# Learning binder design on a Streptomyces DUF6299 protein

The target is a DUF6299 domain-containing protein from Streptomyces, possibly a single domain of it.

Target sequence: MRISARRMSLAAFSALAATTLFTAPAGATVFEHGISVRDAYVAHDGAVTLSGTYHCEQASPMGAMQIKASVAQEGGGRLSIGAEQVVCDGQERRWVANAPGAYANVHPGRATVTAELQEVRFSGLMPRSVTTVAQDARGVEVREH

Starting minibinder: DDELIRFLDENPDDIEQIITFLFSLAKKGKGDDRKKLKEMMKSILRRLESSGDDDGDGSNVQYYKHILRQYLNQLEEDQ

Folding the sequences together gives this model.
């Protein structure tokens, strides 16, 4: 058992890992955005819940991060739903997107769910662009909940 | 604002997220910024009200009107 080795933050010697100069700057700043689709549910009243996971490090100073989720079914409509709050702190988090039943045309069965992690850039209070920085599309089974 | 409306016309699938973001700023805003944000949201609502209900596939105009009205009501109640 080497628990004491974990307390040896005197690992100043591993500073020979000056290789850090090669790996850190270029790959770490924007590259670390990701999103996944996991689940889809429909309630008896037709309300739809889509969910999955995401991570993002930091939005640009002039931008805000958002998640757009959509669901499409064969023979049915396509619905785009915004997710609740997005937090970019580098940690994996869950996203959830909900739509009321009066506005969704979704039923139990196979569907394709697409999730996009997007940066919206602003000038003052005016939105100027929407850029998808990560996405996932997955076949899922919409379950009645 | 014509510029805001053009942006949303070019990005119709993002309307809910933009509306929700404007609402979040308006809740935190004071004075002129709060008034400006409320006017932006009202302009979007007027645009949606004028487009009618025959916008078929891929658009949830009634849903966007619904959430805009709720957001504007909440901003009035907070003040």

All structures and binding effects described here are computer predictions rather than measurements.

## Round 1: D13I + D57E

The binder's D13 sits in a loop and grazes target K68 and S80, while its D57, in another loop, brushes target R78. What follows from making the first hydrophobic and lengthening the second?

Computed binding goes down sharply, and the variant has no reliable pose. Losing a negative charge near K68 may hurt, as may disturbing either loop, but the swaps cannot be judged separately. The starting design remains the parent, the best design so far and the basis for the next swaps.

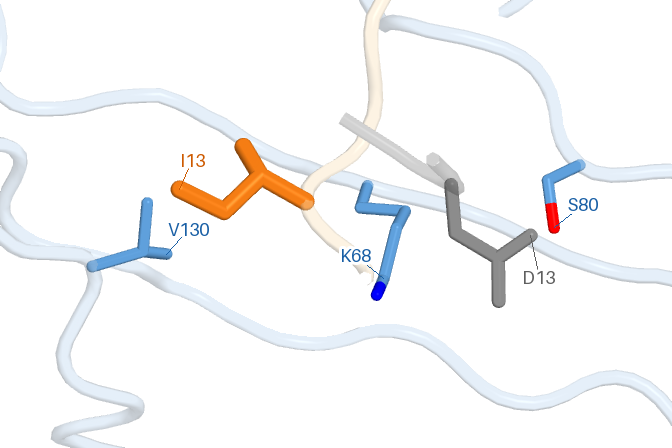
D13I laid onto the parent's pose near target K68, S80 and V130, with the old side chain gray, the new one orange and target residues blue, as in all close-ups. The close-ups each come from a single predicted structure, whose polar contacts are dashed; the text goes by what most predictions agree on, which may be fewer bonds.

## Round 2: D13N + K36R

Here D13 loses its charge but keeps its shape. Binder K36, which lies against target L125 from helix 3, becomes another long, positive residue. Does the complex notice?

Computed binding hardly moves, so the parent stays. N13 still grazes K68, and R36 still lies against L125. The charge at position 13 appears dispensable, which makes its loss alone an unlikely explanation for round 1.

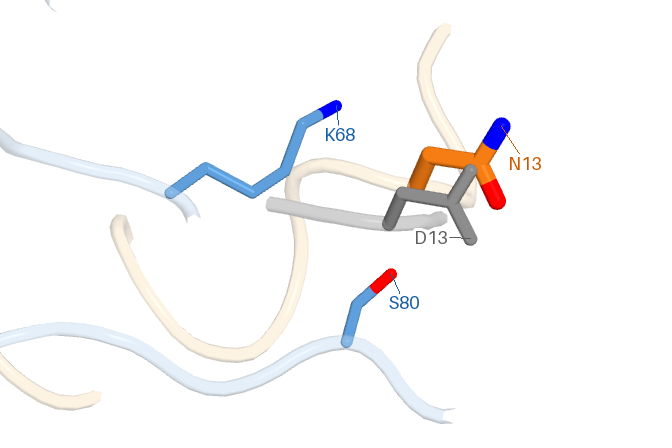
D13N beside target K68 and S80.

## Round 3: F7I + K36E

Binder F7, in helix 1, spreads its ring over target P127, R128, S129 and V130. What happens when it becomes isoleucine and K36, beside target L125, reverses its charge?

The pair is predicted to destabilize the complex and is dropped. No trustworthy pose emerges. Isoleucine may cover less of the strand, or glutamate may be a poorer neighbor for leucine than the long stem of lysine.

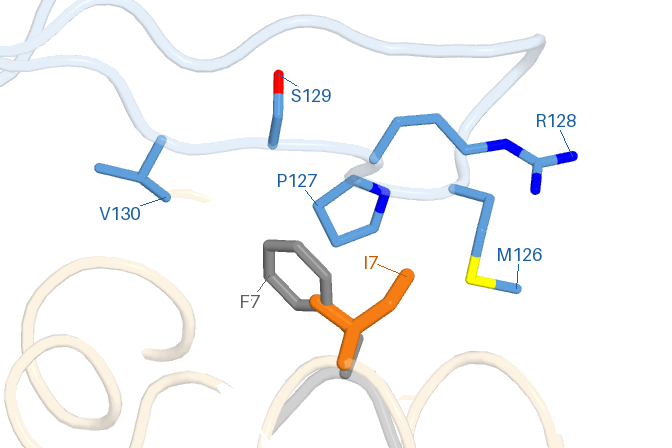
F7I beside the target stretch from M126 to V130.

## Round 4: Q62M

From helix 4, binder Q62 rests on target Y103. Methionine is similar in length but nonpolar. Does the aromatic ring prefer it?

Computed binding holds level, and the parent is kept. M62 rests on the same tyrosine, and binder Q17 gains a backbone hydrogen bond to target Q66. Apparently either flexible side chain can supply the contact at position 62.

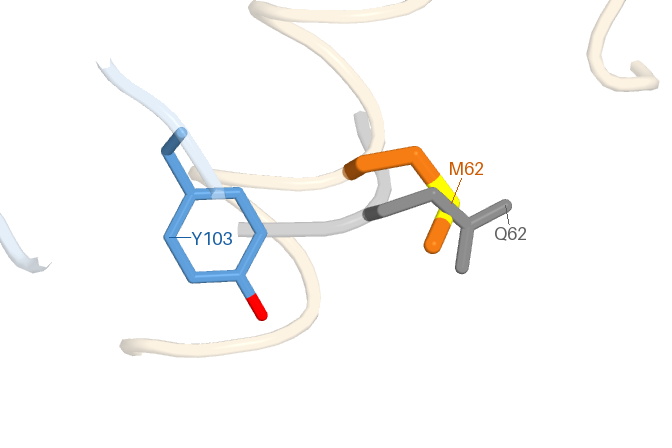
Q62M next to target Y103.

## Round 5: I18S + M40L

Binder I18, in helix 2, meets target V120 and P127, and binder M40, in helix 3, meets target L125. How do a small polar residue and a branched hydrophobic one fare in their places?

A large destabilization is predicted, with no dependable pose, and both swaps are discarded. Serine is the likelier culprit because it removes nonpolar bulk from a hydrophobic contact, though M40L is not tested alone.

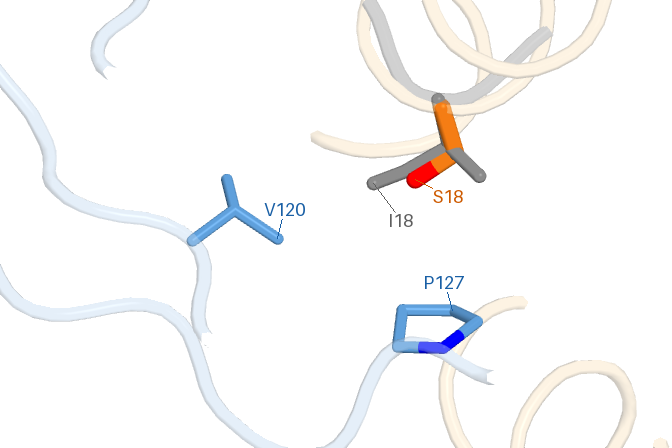
I18S laid onto the parent's pose, with target V120 and P127.

## Round 6: L4E + L37R

Binder L4 touches target M126 and P127 from helix 1, and binder L37 touches target L125 from helix 3. Can charged side chains do these jobs?

Computed binding goes down steeply, leaving the parent in place and the variant's pose uncertain. This target stretch has nonpolar side chains, so a charge pressed against it probably loses water without finding a partner. The swaps could also weaken the binder's own helical packing.

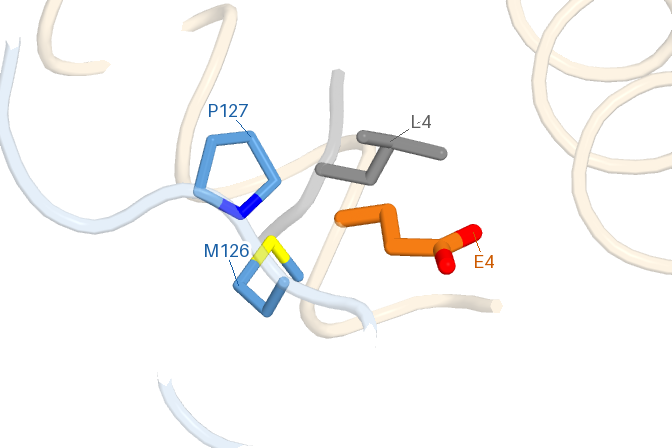
L4E facing target M126 and P127.

## Round 7: D1Y

The binder's first residue makes no lasting contact with the target. What does an aromatic ring do there?

It is predicted to destabilize the complex and is not kept. The variant lacks a reliable pose, and contacts offer no explanation. Aspartate often favors the start of a helix, so the effect may lie within the binder.

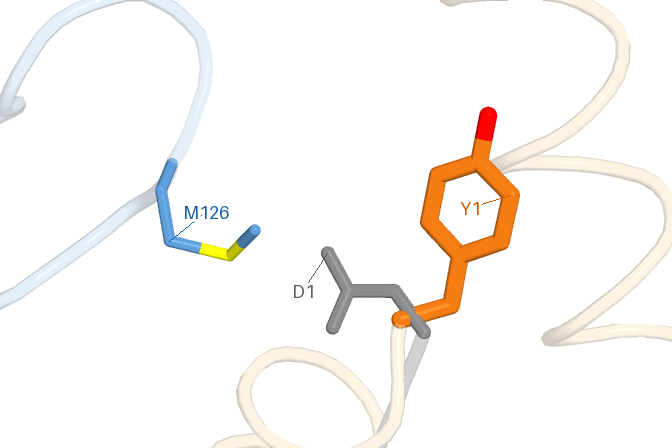
D1Y laid onto the parent's pose near target M126.

## Round 8: F7V + K27R

F7, covering target P127 through V130, shrinks to valine. Binder K27, in helix 2 and without a steady target contact, becomes arginine. Where does this leave the complex?

Computed binding goes down, again without a dependable pose, and the parent stands. Both variants that remove F7 have lost ground, suggesting that this parent leans on the ring, although each includes a second swap.

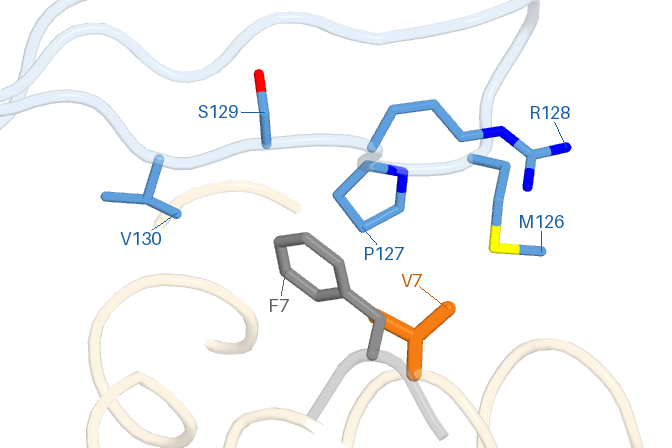
F7V alongside target M126 through V130.

## Round 9: N11Y + S59K

Neither binder N11, in the loop after helix 1, nor S59, in helix 4, holds a steady contact with the target. Do larger side chains make a difference?

Computed binding goes up, and this variant becomes the parent. Y11 reaches target V130, and binder D14 gains a hydrogen bond to target Q118, while K59 still has no steady partner. The added aromatic contact is the natural explanation, but an indirect contribution from K59 remains possible.

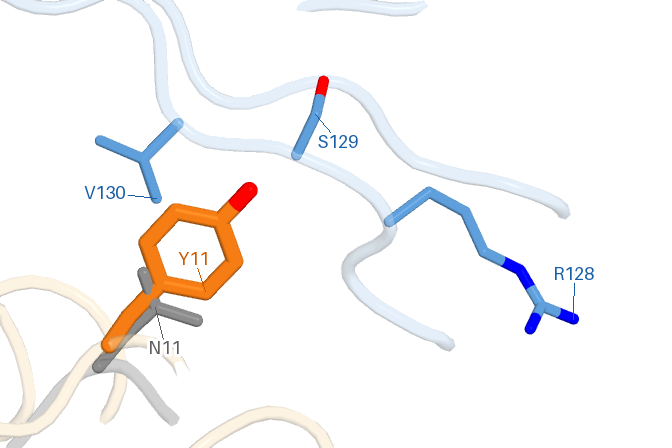
N11Y near target R128, S129 and V130.

## Round 10: H66Y

Binder H66 lies against target Y103 from helix 4. What comes of giving it a larger ring?

The predicted stability of the complex is essentially unchanged, so histidine stays. Y66 touches target P100 as well as Y103, and binder Y11 adds a contact with target S129. A broader footprint does not necessarily improve the prediction.

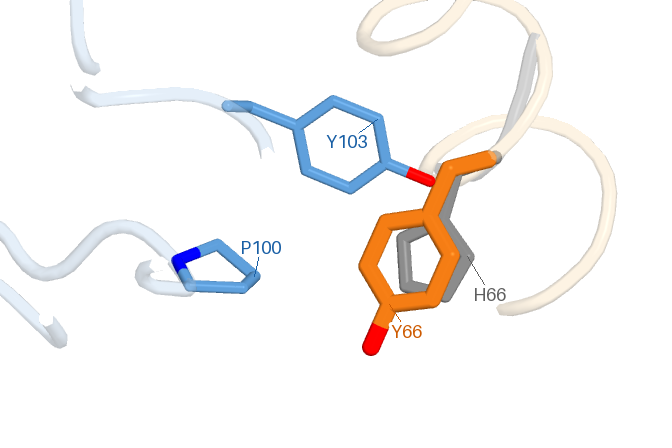
H66Y with target P100 and Y103.

## Round 11: L4Y

Binder L4, on target M126 and P127, becomes a residue that can both pack and form hydrogen bonds. How does the site respond?

The swap is predicted to destabilize the complex, and leucine is retained. Y4 keeps both contacts and even hydrogen-bonds to the backbone of target L125, so the contacts do not explain the decline. Together with round 6, this hints that a compact, nonpolar side chain fits best.

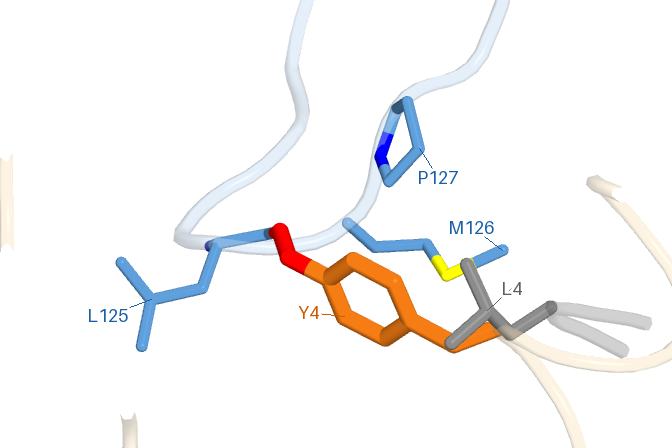
L4Y beside target L125, M126 and P127.

## Round 12: F21A

Binder F21, in helix 2, presses against target A64 and F122. What happens when its ring is cut back to a methyl group?

Computed binding goes up by a wide margin, making this the new parent. A21 nestles against target V120 and F122, and the surrounding contacts rearrange. Binder I18 moves from target V120 to V130, Y11 reaches target S129, and D13 makes a backbone hydrogen bond to target K68. Binder Y63 lets go of target P100.

The phenylalanine was probably too bulky to let helix 2 settle onto the target's strands. Because this swap comes alone, the gain belongs to it.

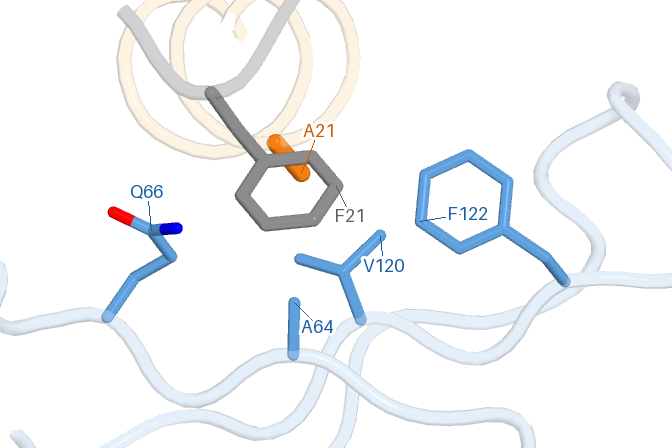
F21A among target A64, Q66, V120 and F122.

## Round 13: E16L + S24Q

In helix 2, binder E16 hydrogen-bonds to the backbone of target G82, while S24 only skims target Q66. What results from making the first nonpolar and the second longer?

Together they are predicted to stabilize the complex, and both enter the parent. L16 lies against target I81 and G82, and Q24 reaches far enough to hydrogen-bond with target Q66. In helix 4, binder Y63 gains a contact with target A99 and a hydrogen bond to the backbone of N98, while binder H66 hydrogen-bonds to target Y103.

Each swap plausibly suits its neighbor, leucine beside isoleucine and amide beside amide, but their shares of the gain are unknown.

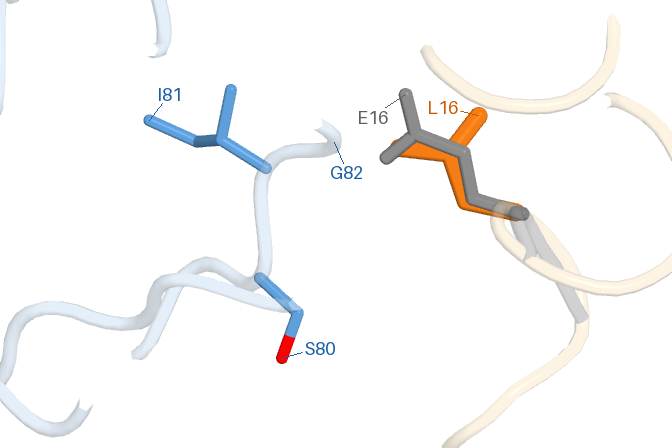
E16L near target S80, I81 and G82.

## Round 14: Y63F

Binder Y63 now touches target A99 and Y103 and hydrogen-bonds to the N98 backbone. How much does its hydroxyl matter?

Computed binding stays about where it was, and the parent is unchanged. F63 loses the hydrogen bond but touches target I81 and P100 in addition to A99 and Y103. The extra nonpolar contact may offset the lost bond.

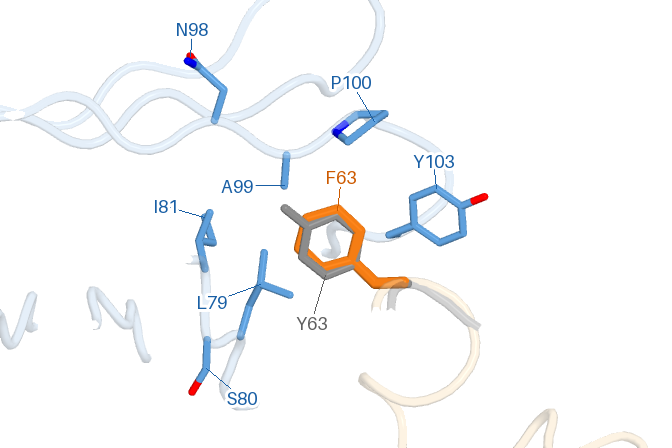
Y63F amid target L79 to I81, N98 to P100 and Y103.

## Round 15: F7V + L37Y

In the current parent, F7 covers target P127, R128 and S129, and L37 meets target L125. What if the first shrinks while the second grows?

The pair is predicted neither to stabilize nor to destabilize the complex appreciably, and is set aside. V7 keeps P127 and R128, and Y37 stays on L125. Binder I18 and L22 pick up target P127, binder E3 packs against target R128, and binder D33 leaves L125.

Compare round 8, where F7V accompanied a decline. The interface may now depend less on F7, perhaps because Y11 shares that strand, although the accompanying swap also differs.

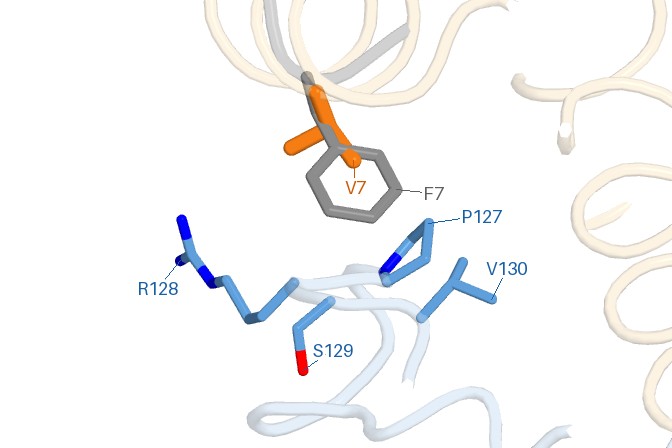
F7V beside target P127 through V130.

## Round 16: Y11Q + L25F

Binder Y11 covers target S129 and V130, while L25, in helix 2, touches target F122 and L125. What is the effect of removing a ring at one site and adding one at the other?

Computed binding goes down, so neither swap is kept. Q11 has no steady contact, and F25 trades L125 for target A64 while keeping F122. Binder I18 gains target P127, but binder L16 loses target G82, A21 loses target Q66, and Y63 loses its bond to target N98.

Giving up Y11 may be costly. F25 also touches the same residues that F21 once did, so it may bring back the crowding.

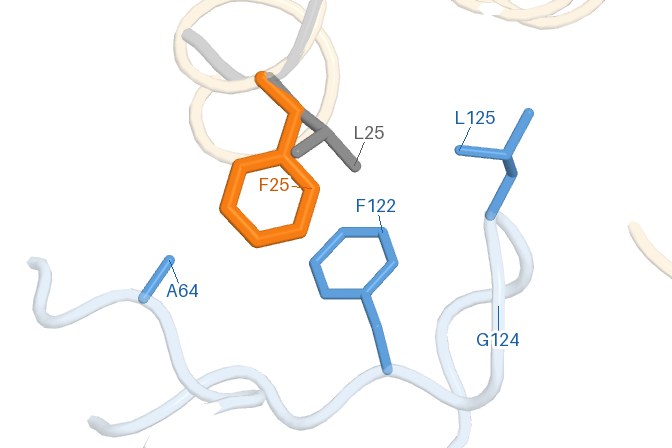
L25F with target A64, F122, G124 and L125.

## Round 17: M40Y + Y63F

Binder M40 rests on target L125 and M126, and Y63 touches target N98, A99 and Y103. How does tyrosine at position 40 combine with phenylalanine at 63?

Little changes in computed binding, and the parent carries on. Y40 keeps methionine's partners, and F63 repeats its contacts from round 14. Since Y63F alone is neutral, position 40 seems to have room for a ring without profiting from it.

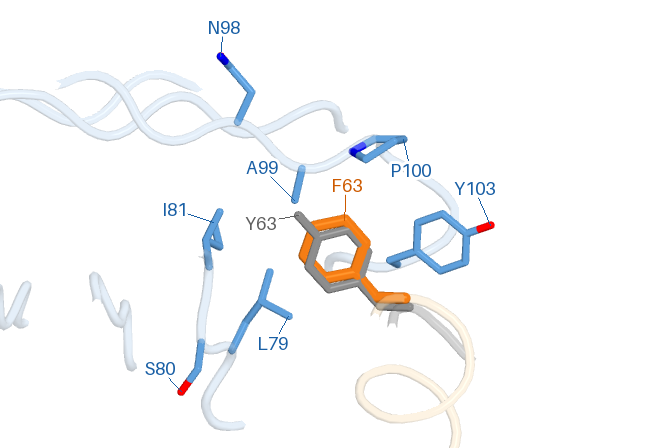
Y63F with target L79 to I81, N98 to P100 and Y103.

## Round 18: Q17S + Y63F

Binder Q17 lies along target Q66 and K68 from helix 2. What happens if it shortens to serine while Y63 gives up the hydroxyl that bonds to target N98?

The complex is predicted to be about as stable as before, so the parent is retained. S17 keeps Q66, leaves K68 and hydrogen-bonds to target Q118, while binder Q24 loses its bond to Q66. F63 packs as before. The polar gains and losses may roughly cancel.

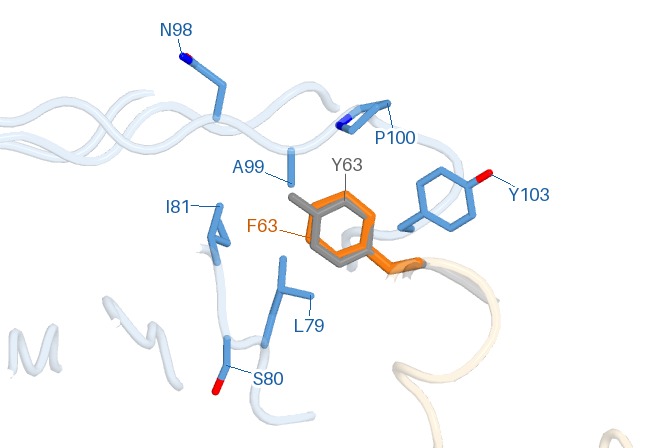
Y63F near target I81, N98, A99, P100 and Y103.

## Round 19: F7V + Y63F

F7, on target P127 to S129, becomes valine, and Y63, by target N98, A99 and Y103, becomes phenylalanine. What does trimming both do?

Computed binding shows no clear shift, and the parent holds. V7 loses S129, and F63 again spans target I81, A99, P100 and Y103. Binder L16 slips off target G82, while binder I18 and L22 reach target P127 as in round 15, perhaps making up for the missing ring.

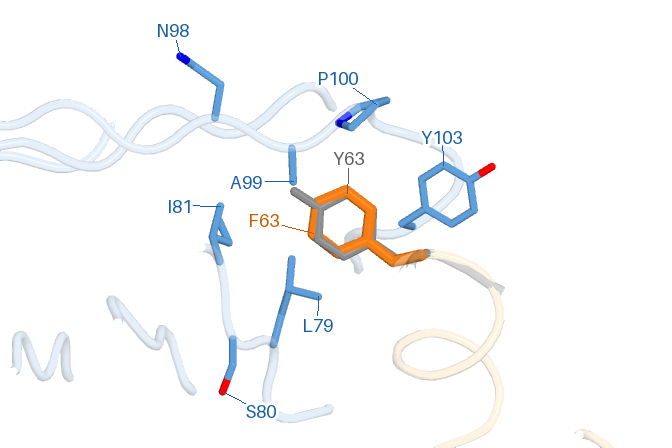
Y63F shown against target I81, N98 to P100 and Y103.

## The resulting design

The best design is the parent formed in round 13, carrying N11Y + E16L + F21A + S24Q + S59K. Its computed binding is far above that of the start, and its interface is predicted with confidence.

Final sequence: DDELIRFLDEYPDDILQIITALFQLAKKGKGDDRKKLKEMMKSILRRLESSGDDDGDGKNVQYYKHILRQYLNQLEEDQ

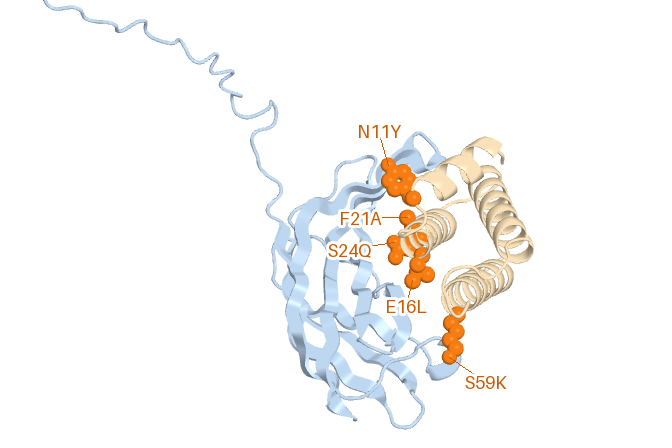
The whole final complex, with the target pale blue, the binder pale orange and side chains that differ from the start as orange spheres.

## What this target wants

The predictions favor nonpolar coverage of target V120, F122 and the stretch from L125 to V130. Binder L4, F7, Y11, I18, L22, L25, L37 and M40 provide it. Leucine is preferred to tyrosine at position 4, and both paired comparisons favor a ring at 11. The improved design tolerates valine at 7 and tyrosine at 37 or 40.

The clearest preference is for a small side chain at binder position 21, facing target V120 and F122. Further along the interface, the favored design pairs leucine at 16 with target I81, glutamine at 24 with target Q66, and aspartate at 14 with target K68 and Q118. Binder E3 forms a salt bridge with target R128. Around target Y103 the predictions are more permissive, accepting glutamine or methionine at 62, tyrosine or phenylalanine at 63, and histidine or tyrosine at 66.

The predictions argue against a bulky ring at 21 and, less certainly because the swaps came in pairs, against a ring at 25, serine at 18, or charges at 4 and 37. They also disfavor tyrosine at position 1 and the D13I + D57E combination, so even residues with little target contact deserve care. An extra contact or hydrogen bond is not enough by itself to raise computed binding, and the largest gain here comes from making a side chain smaller.